# Reshaping a nanobody against a rheacalcin-2-like protein

The surface covered by our nanobody was mostly loops, with a few strand residues among them. It offered aromatic side chains, a serine-rich stretch around a histidine, and a scattering of acidic groups. It belonged to a rheacalcin-2-like protein from Haliaeetus, of which our sequence may represent a single domain.

Target sequence: MMGLTRTLSLGLLGCLLLVPWLHGQEPAACAWGWVPFEDGCYGFFPRELSWRRAEAFCQRFGMGTHLASVHSVEEHRAIISLLSSSHSSEDSEEEEDWDDGIWIGLHRPLGSRHWQWSDSSEVNYGSWHRQPGPRRRACAALQDAADFMMWYSDTCADRKPFICKSSA

Starting nanobody sequence: EVQLVESGGGLVQPGGSLRLSCTASGMIDDILGMGWYRQAPGNQRELAATINIFRRTKYADSVKGRFTISRDKNTVYLQMNSLKPEDTAVYYCHLELVIGGSARANYWGQGTQVTVSS

Folding the sequences together gives this model.
Amino acid sequence: MMGLTRTLSLGLLGCLLLVPWLHGQEPAACAWGWVPFEDGCYGFFPRELSWRRAEAFCQRFGMGTHLASVHSVEEHRAIISLLSSSHSSEDSEEEEDWDDGIWIGLHRPLGSRHWQWSDSSEVNYGSWHRQPGPRRRACAALQDAADFMMWYSDTCADRKPFICKSSA
Amino acid sequence: EVQLVESGGGLVQPGGSLRLSCTASGMIDDILGMGWYRQAPGNQRELAATINIFRRTKYADSVKGRFTISRDKNTVYLQMNSLKPEDTAVYYCHLELVIGGSARANYWGQGTQVTVSS
Repeated sequence: MMGLTRTLSLGLLGCLLLVPWLHGQEPAACAWGWVPFEDGCYGFFPRELSWRRAEAFCQRFGMGTHLASVHSVEEHRAIISLLSSSHSSEDSEEEEDWDDGIWIGLHRPLGSRHWQWSDSSEVNYGSWHRQPGPRRRACAALQDAADFMMWYSDTCADRKPFICKSSA
Repeated sequence: EVQLVESGGGLVQPGGSLRLSCTASGMIDDILGMGWYRQAPGNQRELAATINIFRRTKYADSVKGRFTISRDKNTVYLQMNSLKPEDTAVYYCHLELVIGGSARANYWGQGTQVTVSS
């Protein structure tokens, strides 16, 4: 009786079918020129826009696309890696400008006391160089002087390069 | 279409000065950085100076203190002072763009000759 052989054949086919299904699931591909990290896709735009215009620019890629939120040091480092140039084995530290930065999606809208991500995600991470006072509408940027590892607040009307993030 | 227009090269005596300029057209909102590389006869092209949109600069050791790079929008300048015969080379403007969010594209000028001799 070939019952053992049939059971073995059926079991092997079942395992093979399951293994391809598990390995056949690819992470969502990002659009051309965007970089994946975890469940997000990121783009860097060196053009200088006000925070509001940068957010509107990001949204033109779809309603799920905003100025980048940041939720961990690992995500923060992934964003910074987008900024390297072909000459960037070392940045010069001879020039320092506390006003130079890159917009991210954190802002404090008029009438709010709380910082909010433009994508409405939870504010659960921060890397402030200098915590701003509570008086004005403010927007957050990655600070060039800190190799973009620290955030600072600035006037939302200032024009900066920026980073967009879309959900995968 | 991206184009680079270089000017300012020429013949100069040792100890003299020249100012190179390079103006980019096309995709100027997408510039990440600009700079100058140089190539003497029989040598590989090497860095002279670069500047990025964050005004971070990098210089070859051989030109530090003598050359100054600066940028005004889509135009990059190289002020070359105390020129030496060793600075004789073709100087190429370099442009780095961000395309598609994170990809990089590199463009080169046609080059401008700098000759330092008596």

Residues were numbered sequentially along each chain, without an antibody numbering scheme. Every structure, and every verdict on whether binding rose, fell or held, came from computation rather than measurement.

At the start, the binder's CDR1 lay by target R47 and S85. CDR2 reached target F44, F148 and several aspartates, while CDR3 ran alongside target W32, G33 and F44 and also met H87. A script chose the mutations, and each trial was built on and compared with the best design so far, which I'll call the working design.

## Trial 1: N52I and N106D

We began with N52I in CDR2 and N106D in CDR3, and predicted affinity rose. Binder N52 had made no lasting contact, whereas isoleucine rested against target S88. Binder N106 had only grazed target S86, and the aspartate found no regular partner.

The nanobody also repositioned, with its D30 gaining contact with target P46 and its L32 moving from target S85 to S86. Extra nonpolar contact may have helped, but neither mutation was tested alone. Both entered the working design.

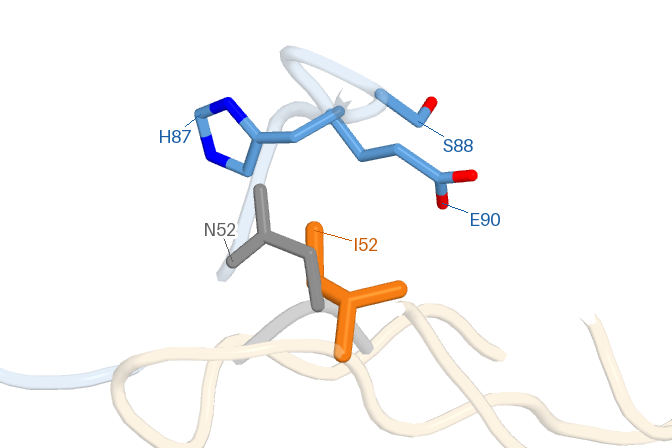
N52I is shown near target H87, S88 and E90, with the old side chain gray, the new one orange and target residues blue. These views use one predicted model apiece and draw its polar contacts as dashes; the description keeps to bonds found in a majority of the models.

## Trial 2: I53K and G101A

The pairing of I53K in CDR2 with G101A in CDR3 was strongly disfavored by the calculation. Binder I53 had leaned on target H87. Lysine instead formed a salt bridge with target E48, hydrogen-bonded to the P46 backbone and touched P161. Alanine kept the glycine's backbone hydrogen bond to target F44 and added contact with W34 and F45.

Those local gains looked attractive, but the binder moved, and its D29, L32 and F54 each lost a contact. The contacts did not reveal which mutation was responsible, and we kept neither.

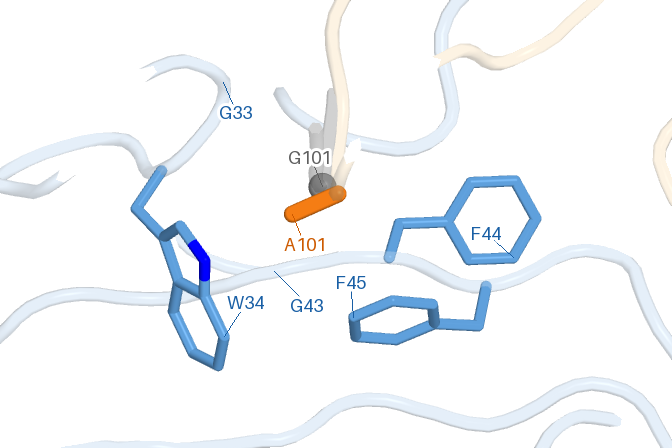
Binder G101A is shown with target G33, W34, G43, F44 and F45.

## Trial 3: G101H

On its own, G101H underperformed badly in silico. The backbone hydrogen bond from binder position 101 to target F44 disappeared, and the histidine's backbone bonded to target W34 instead. Neighboring binder G100 lost its own bond to W34, and binder R55 lost its salt bridge to target D97.

Glycine lets a chain approach closely and bend in ways other residues resist. The ring probably could not be accommodated without rearranging the loop, and the mutation was dropped.

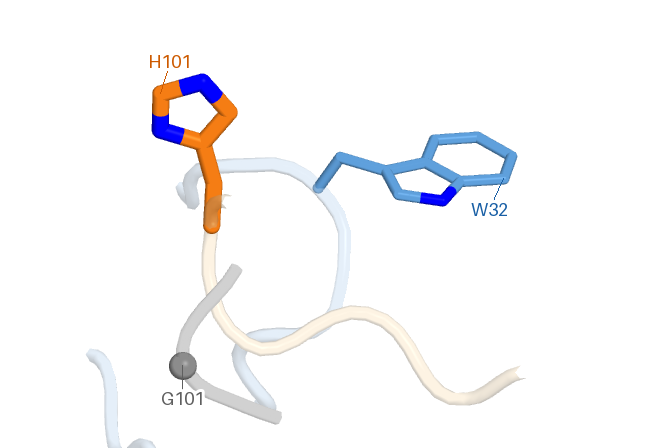
Binder G101H is shown near target W32, with the old binder laid onto the new pose.

## Trial 4: G101K

With G101K, predicted affinity fell steeply. Lysine likewise traded the backbone bond to target F44 for one to W34, and it lay against target F61. The binder settled differently, and its R55 lost salt bridges to target D97 and D100.

A flexible chain had thus fared much like a ring, suggesting that the site had little tolerance for bulk. Glycine stayed.

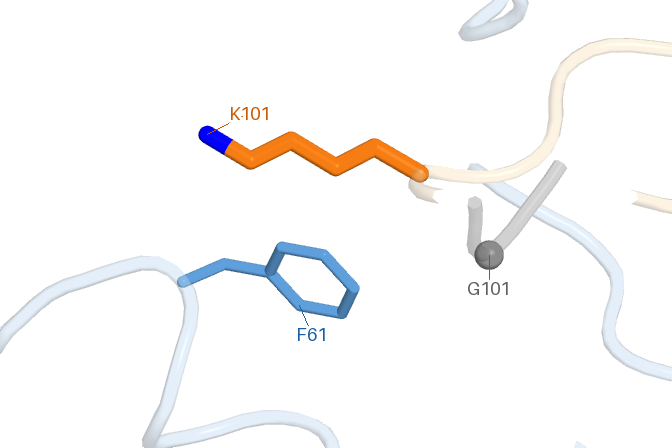
Binder G101K is shown near target F61, with the old binder laid onto the new pose.

## Trial 5: I53L and A103L

The variant carrying I53L in CDR2 and A103L in CDR3 was superior by the score. At binder position 53, isoleucine's contact with target H87 gave way to leucine's contacts with F44 and F148. At binder position 103, alanine had touched target W32, and leucine extended that contact to G33. Elsewhere, the binder's framework Y37 gained a hydrogen bond to target H87, and its R56 gained one to the backbone of target D144.

Both leucines plausibly buried more nonpolar surface against aromatic rings, although their contributions could not be separated. Both were carried forward.

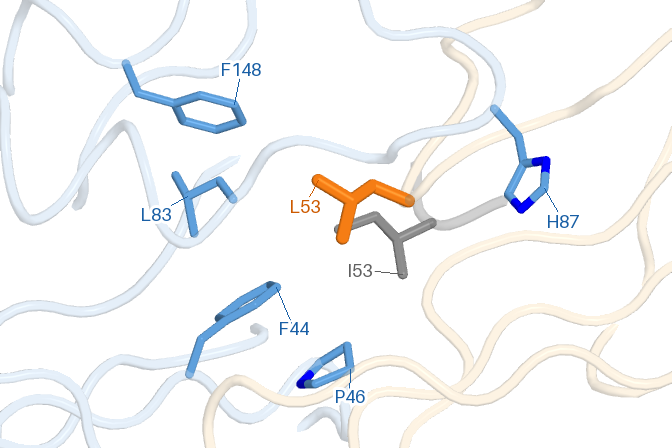
Binder I53L is shown with target F44, P46, L83, H87 and F148.

## Trial 6: T50R and D106E

Together, T50R in CDR2 and D106E in CDR3 were predicted to be deleterious. Binder T50 had only brushed target H87, while arginine hydrogen-bonded to target S85 and the H87 backbone and formed a salt bridge with D91. Binder D106 by now lay against target H87 and hydrogen-bonded to it, and glutamate retained only the hydrogen bond.

Meanwhile, binder R55, R56 and K64 lost salt bridges to target D97, D147 and E93, respectively. The new polar contacts may have cost more in established ones than they returned. The working design was unchanged.

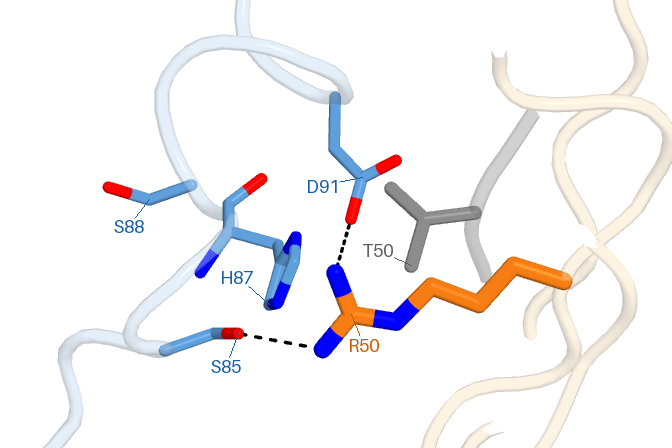
Binder T50R is shown with target S85, H87, S88 and D91.

## Trial 7: I99Q and L103F

The CDR3 mutations I99Q and L103F gave a design far inferior by the score. Binder I99 and L103 had both rested on target W32. Glutamine made no persistent contact, and phenylalanine kept W32 but lost G33. The hydrogen bonds from binder Y37 to target H87 and from binder R56 to the target D144 backbone also vanished.

A polar amide is a poor substitute for hydrocarbon against a tryptophan face, which may explain part of the drop, though the rigid phenyl ring could have contributed too. Both were discarded.

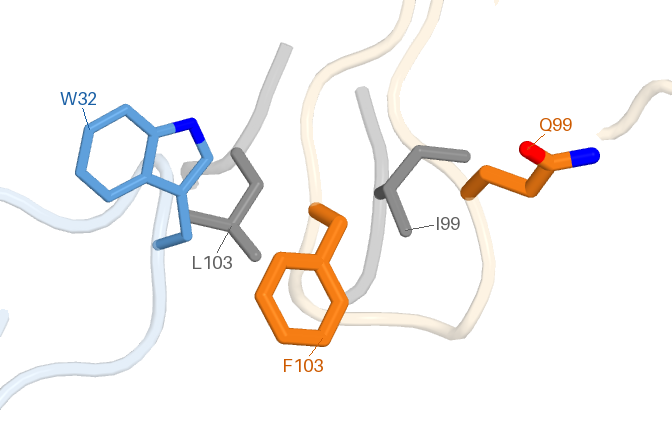
Binder L103F and I99Q are shown near target W32, with the old binder laid onto the new pose.

## Trial 8: I99T and G101F

The calculation disfavored I99T combined with G101F. Threonine gave up the isoleucine's contact with target W32 and only skimmed F45 and R47. Phenylalanine lost the backbone bond to target F44 and made just glancing contact with nearby rings, including F45 and F61. As the binder moved, its D30 lost contacts with target P46 and R47.

Either mutation could have been costly, and placing an aromatic residue among aromatics had not produced a snug fit. Neither was retained.

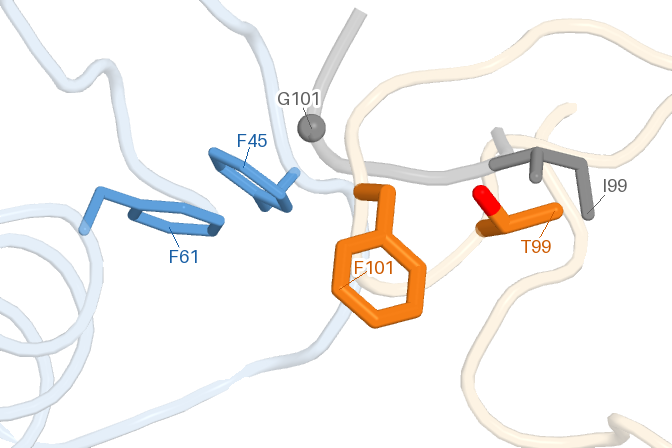
Binder G101F and I99T are shown with target F45 and F61, with the old binder laid onto the new pose.

## Trial 9: F54I and G101A

A design with F54I in CDR2 and G101A in CDR3 underperformed in silico. Binder F54 had touched the target's D100, G101, I102, D144, F148 and P161, and the smaller isoleucine lost I102 and F148. At binder position 101, alanine preserved the backbone bond to target F44 and touched W34, G43 and F45, but binder V98 lost contact with F44.

Reduced packing was a possible cause. Alanine was never tested alone, so its cost remained uncertain, and we kept the working design.

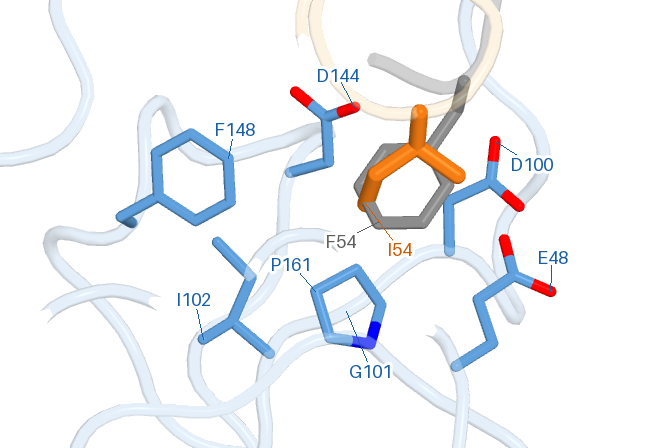
Binder F54I is shown with target E48, D100, G101, I102, D144, F148 and P161.

## Trial 10: F54R

The single mutation F54R was predicted to be beneficial. Arginine gave up most of the phenylalanine's packing, stayed against target D100, and formed salt bridges with both E48 and D100. Binder R55 and R56 also gained close contact with target D100 and D144, respectively.

The ring had been sitting partly among carboxylates, so a long, positively charged side chain probably suited the site better. Here the gain could be assigned to one mutation, and R54 joined the working design.

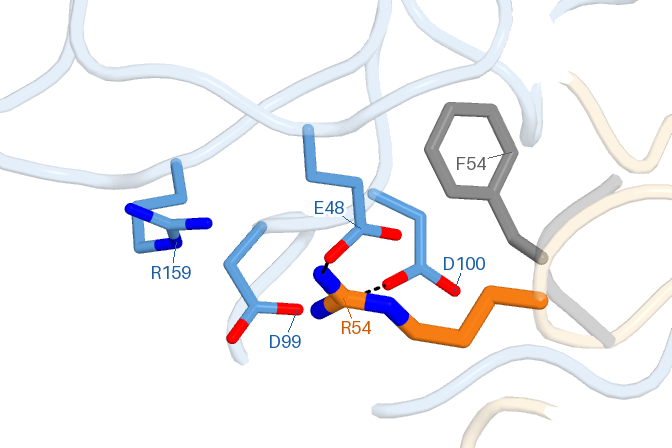
Binder F54R is shown with target E48, D99, D100 and R159, with the old binder laid onto the new pose.

## Trial 11: I52L and R54I

Predicted affinity fell sharply with I52L and R54I, both in CDR2. Binder I52 now lay against target S85, and leucine did the same. Isoleucine at binder position 54, however, lost the salt bridges to target E48 and D100 and scarcely reached E48. The binder shifted, loosening its E96 from target S85 and its V98 from target F44.

Losing the charge seemed the likelier cause, although leucine could not be excluded. Neither mutation was kept.

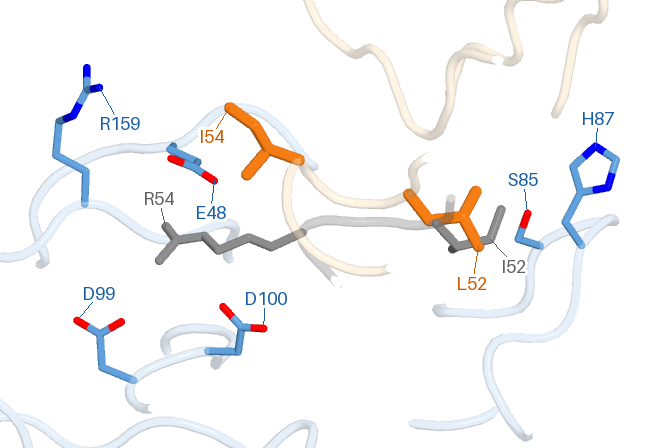
Binder R54I and I52L are shown with target E48, S85, H87, D99, D100 and R159.

## Trial 12: L32M

In CDR1, L32M was predicted to be roughly neutral. Leucine had touched target S85, and methionine kept that contact while reaching F44 and S84. Binder G100 also gained a backbone hydrogen bond to target W34.

The added contacts brought no clear advantage, perhaps because ordering a flexible methionine carries its own cost. Leucine remained.

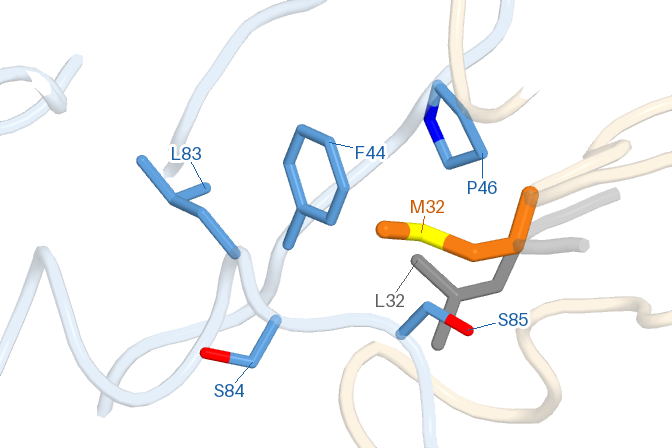
Binder L32M is shown with target F44, P46, L83, S84 and S85.

## Trial 13: L32E and Y107W

The combination of L32E in CDR1 and Y107W in CDR3 was inferior by the score. Glutamate left target S85 and hydrogen-bonded to H87, while neither aromatic residue at binder position 107 engaged the target consistently. The binder reoriented, its Y37 lost the hydrogen bond to target H87, and its R55 lost the salt bridge to target D100.

A carboxylate may have been ill suited to a site that accepted leucine and methionine, but tryptophan could also have played a part. Both were set aside.

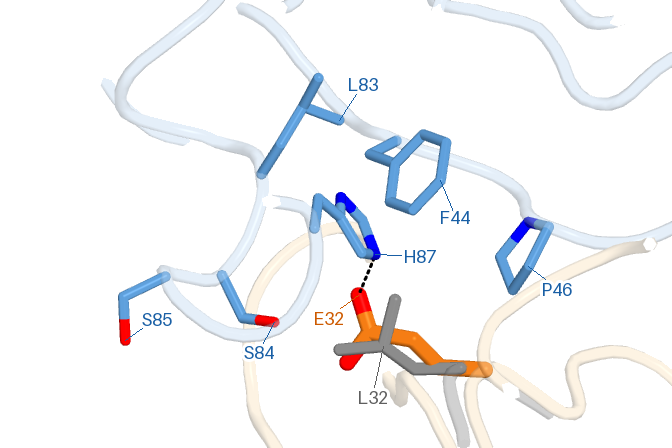
Binder L32E is shown with target F44, P46, L83, S84, S85 and H87.

## Trial 14: Y107L

Taken alone, Y107L was heavily disfavored by the calculation, which could not place the variant on the target reliably. Binder Y107 had no stable contact with the target, so the contacts offered no explanation. The tyrosine may have supported the shape of CDR3 from within the nanobody, and it was retained.

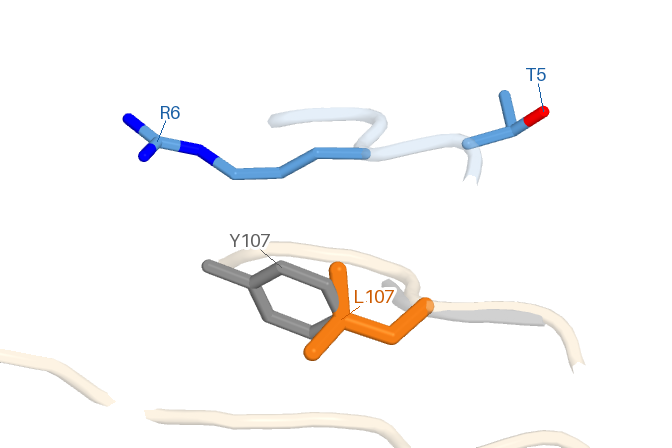
Binder Y107L is shown with target T5 and R6, with the variant laid onto the earlier design's pose.

## Trial 15: I31V and S102L

I31V in CDR1 with S102L in CDR3 was predicted to be severely deleterious, and no trustworthy binding arrangement emerged. Binder I31 had only lightly touched target P46, whereas binder S102 had hydrogen-bonded to the target G33 backbone through both its main chain and its side chain.

Leucine lacks that hydroxyl and needs more room, making it the more plausible culprit, though the valine was not tested separately. Neither was adopted.

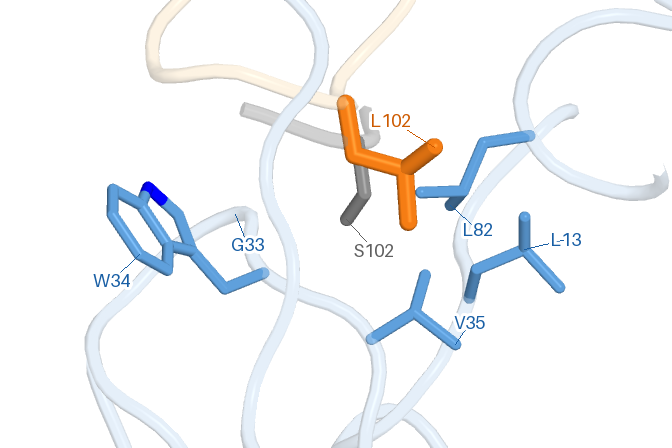
Binder S102L is shown with target L13, G33, W34, V35 and L82.

## The final design

The best design overall came from trial 10 and carried N52I, I53L, F54R, A103L and N106D. It far outperformed the starting nanobody in silico, and its interface was predicted with confidence.

Final nanobody sequence: EVQLVESGGGLVQPGGSLRLSCTASGMIDDILGMGWYRQAPGNQRELAATIILRRRTKYADSVKGRFTISRDKNTVYLQMNSLKPEDTAVYYCHLELVIGGSLRADYWGQGTQVTVSS

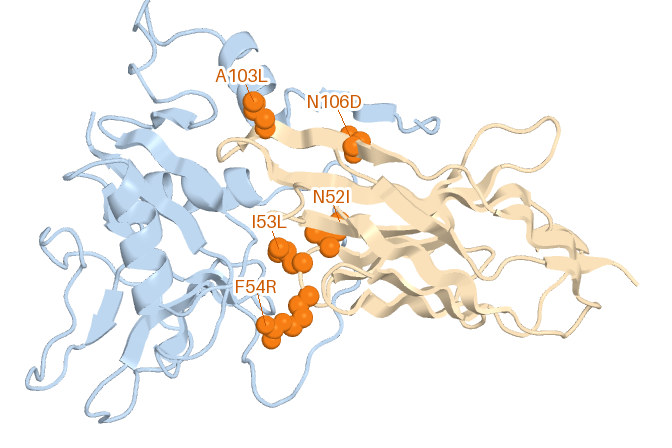
The whole final complex is shown with the target pale blue, the binder pale orange and the side chains that differ from the start as orange spheres.

## What this target wanted from a binder

On the target's acidic side, the predictions favored long, positive side chains. Binder R54 paired with target E48 and D100, R55 with D100, R56 with D144 and D147, and framework K64 with D91. Of these, only arginine at position 54 was tested directly.

Against the aromatic surface, they favored aliphatic residues: binder L53 by target F148, V98 by F44 and P46, and I99 and L103 by W32. Within CDR3, they favored small residues, with binder G101 and S102 hydrogen-bonding to the backbones of target F44 and G33.

Around the serine-rich loop, binder I52 and either leucine or methionine at position 32 met target S85, while binder Y37, H94, E96 and R104 engaged the stretch from target L82 to H87. Binder D30 supplied a salt bridge to target R47.

The predictions argued most clearly against bulk at binder position 101 and leucine at 107. From paired mutations, and so less certainly, they also argued against polar residues at 99, isoleucine at 54, leucine at 102, and added charges at 32, 50 or 53, whose new contacts came with losses elsewhere.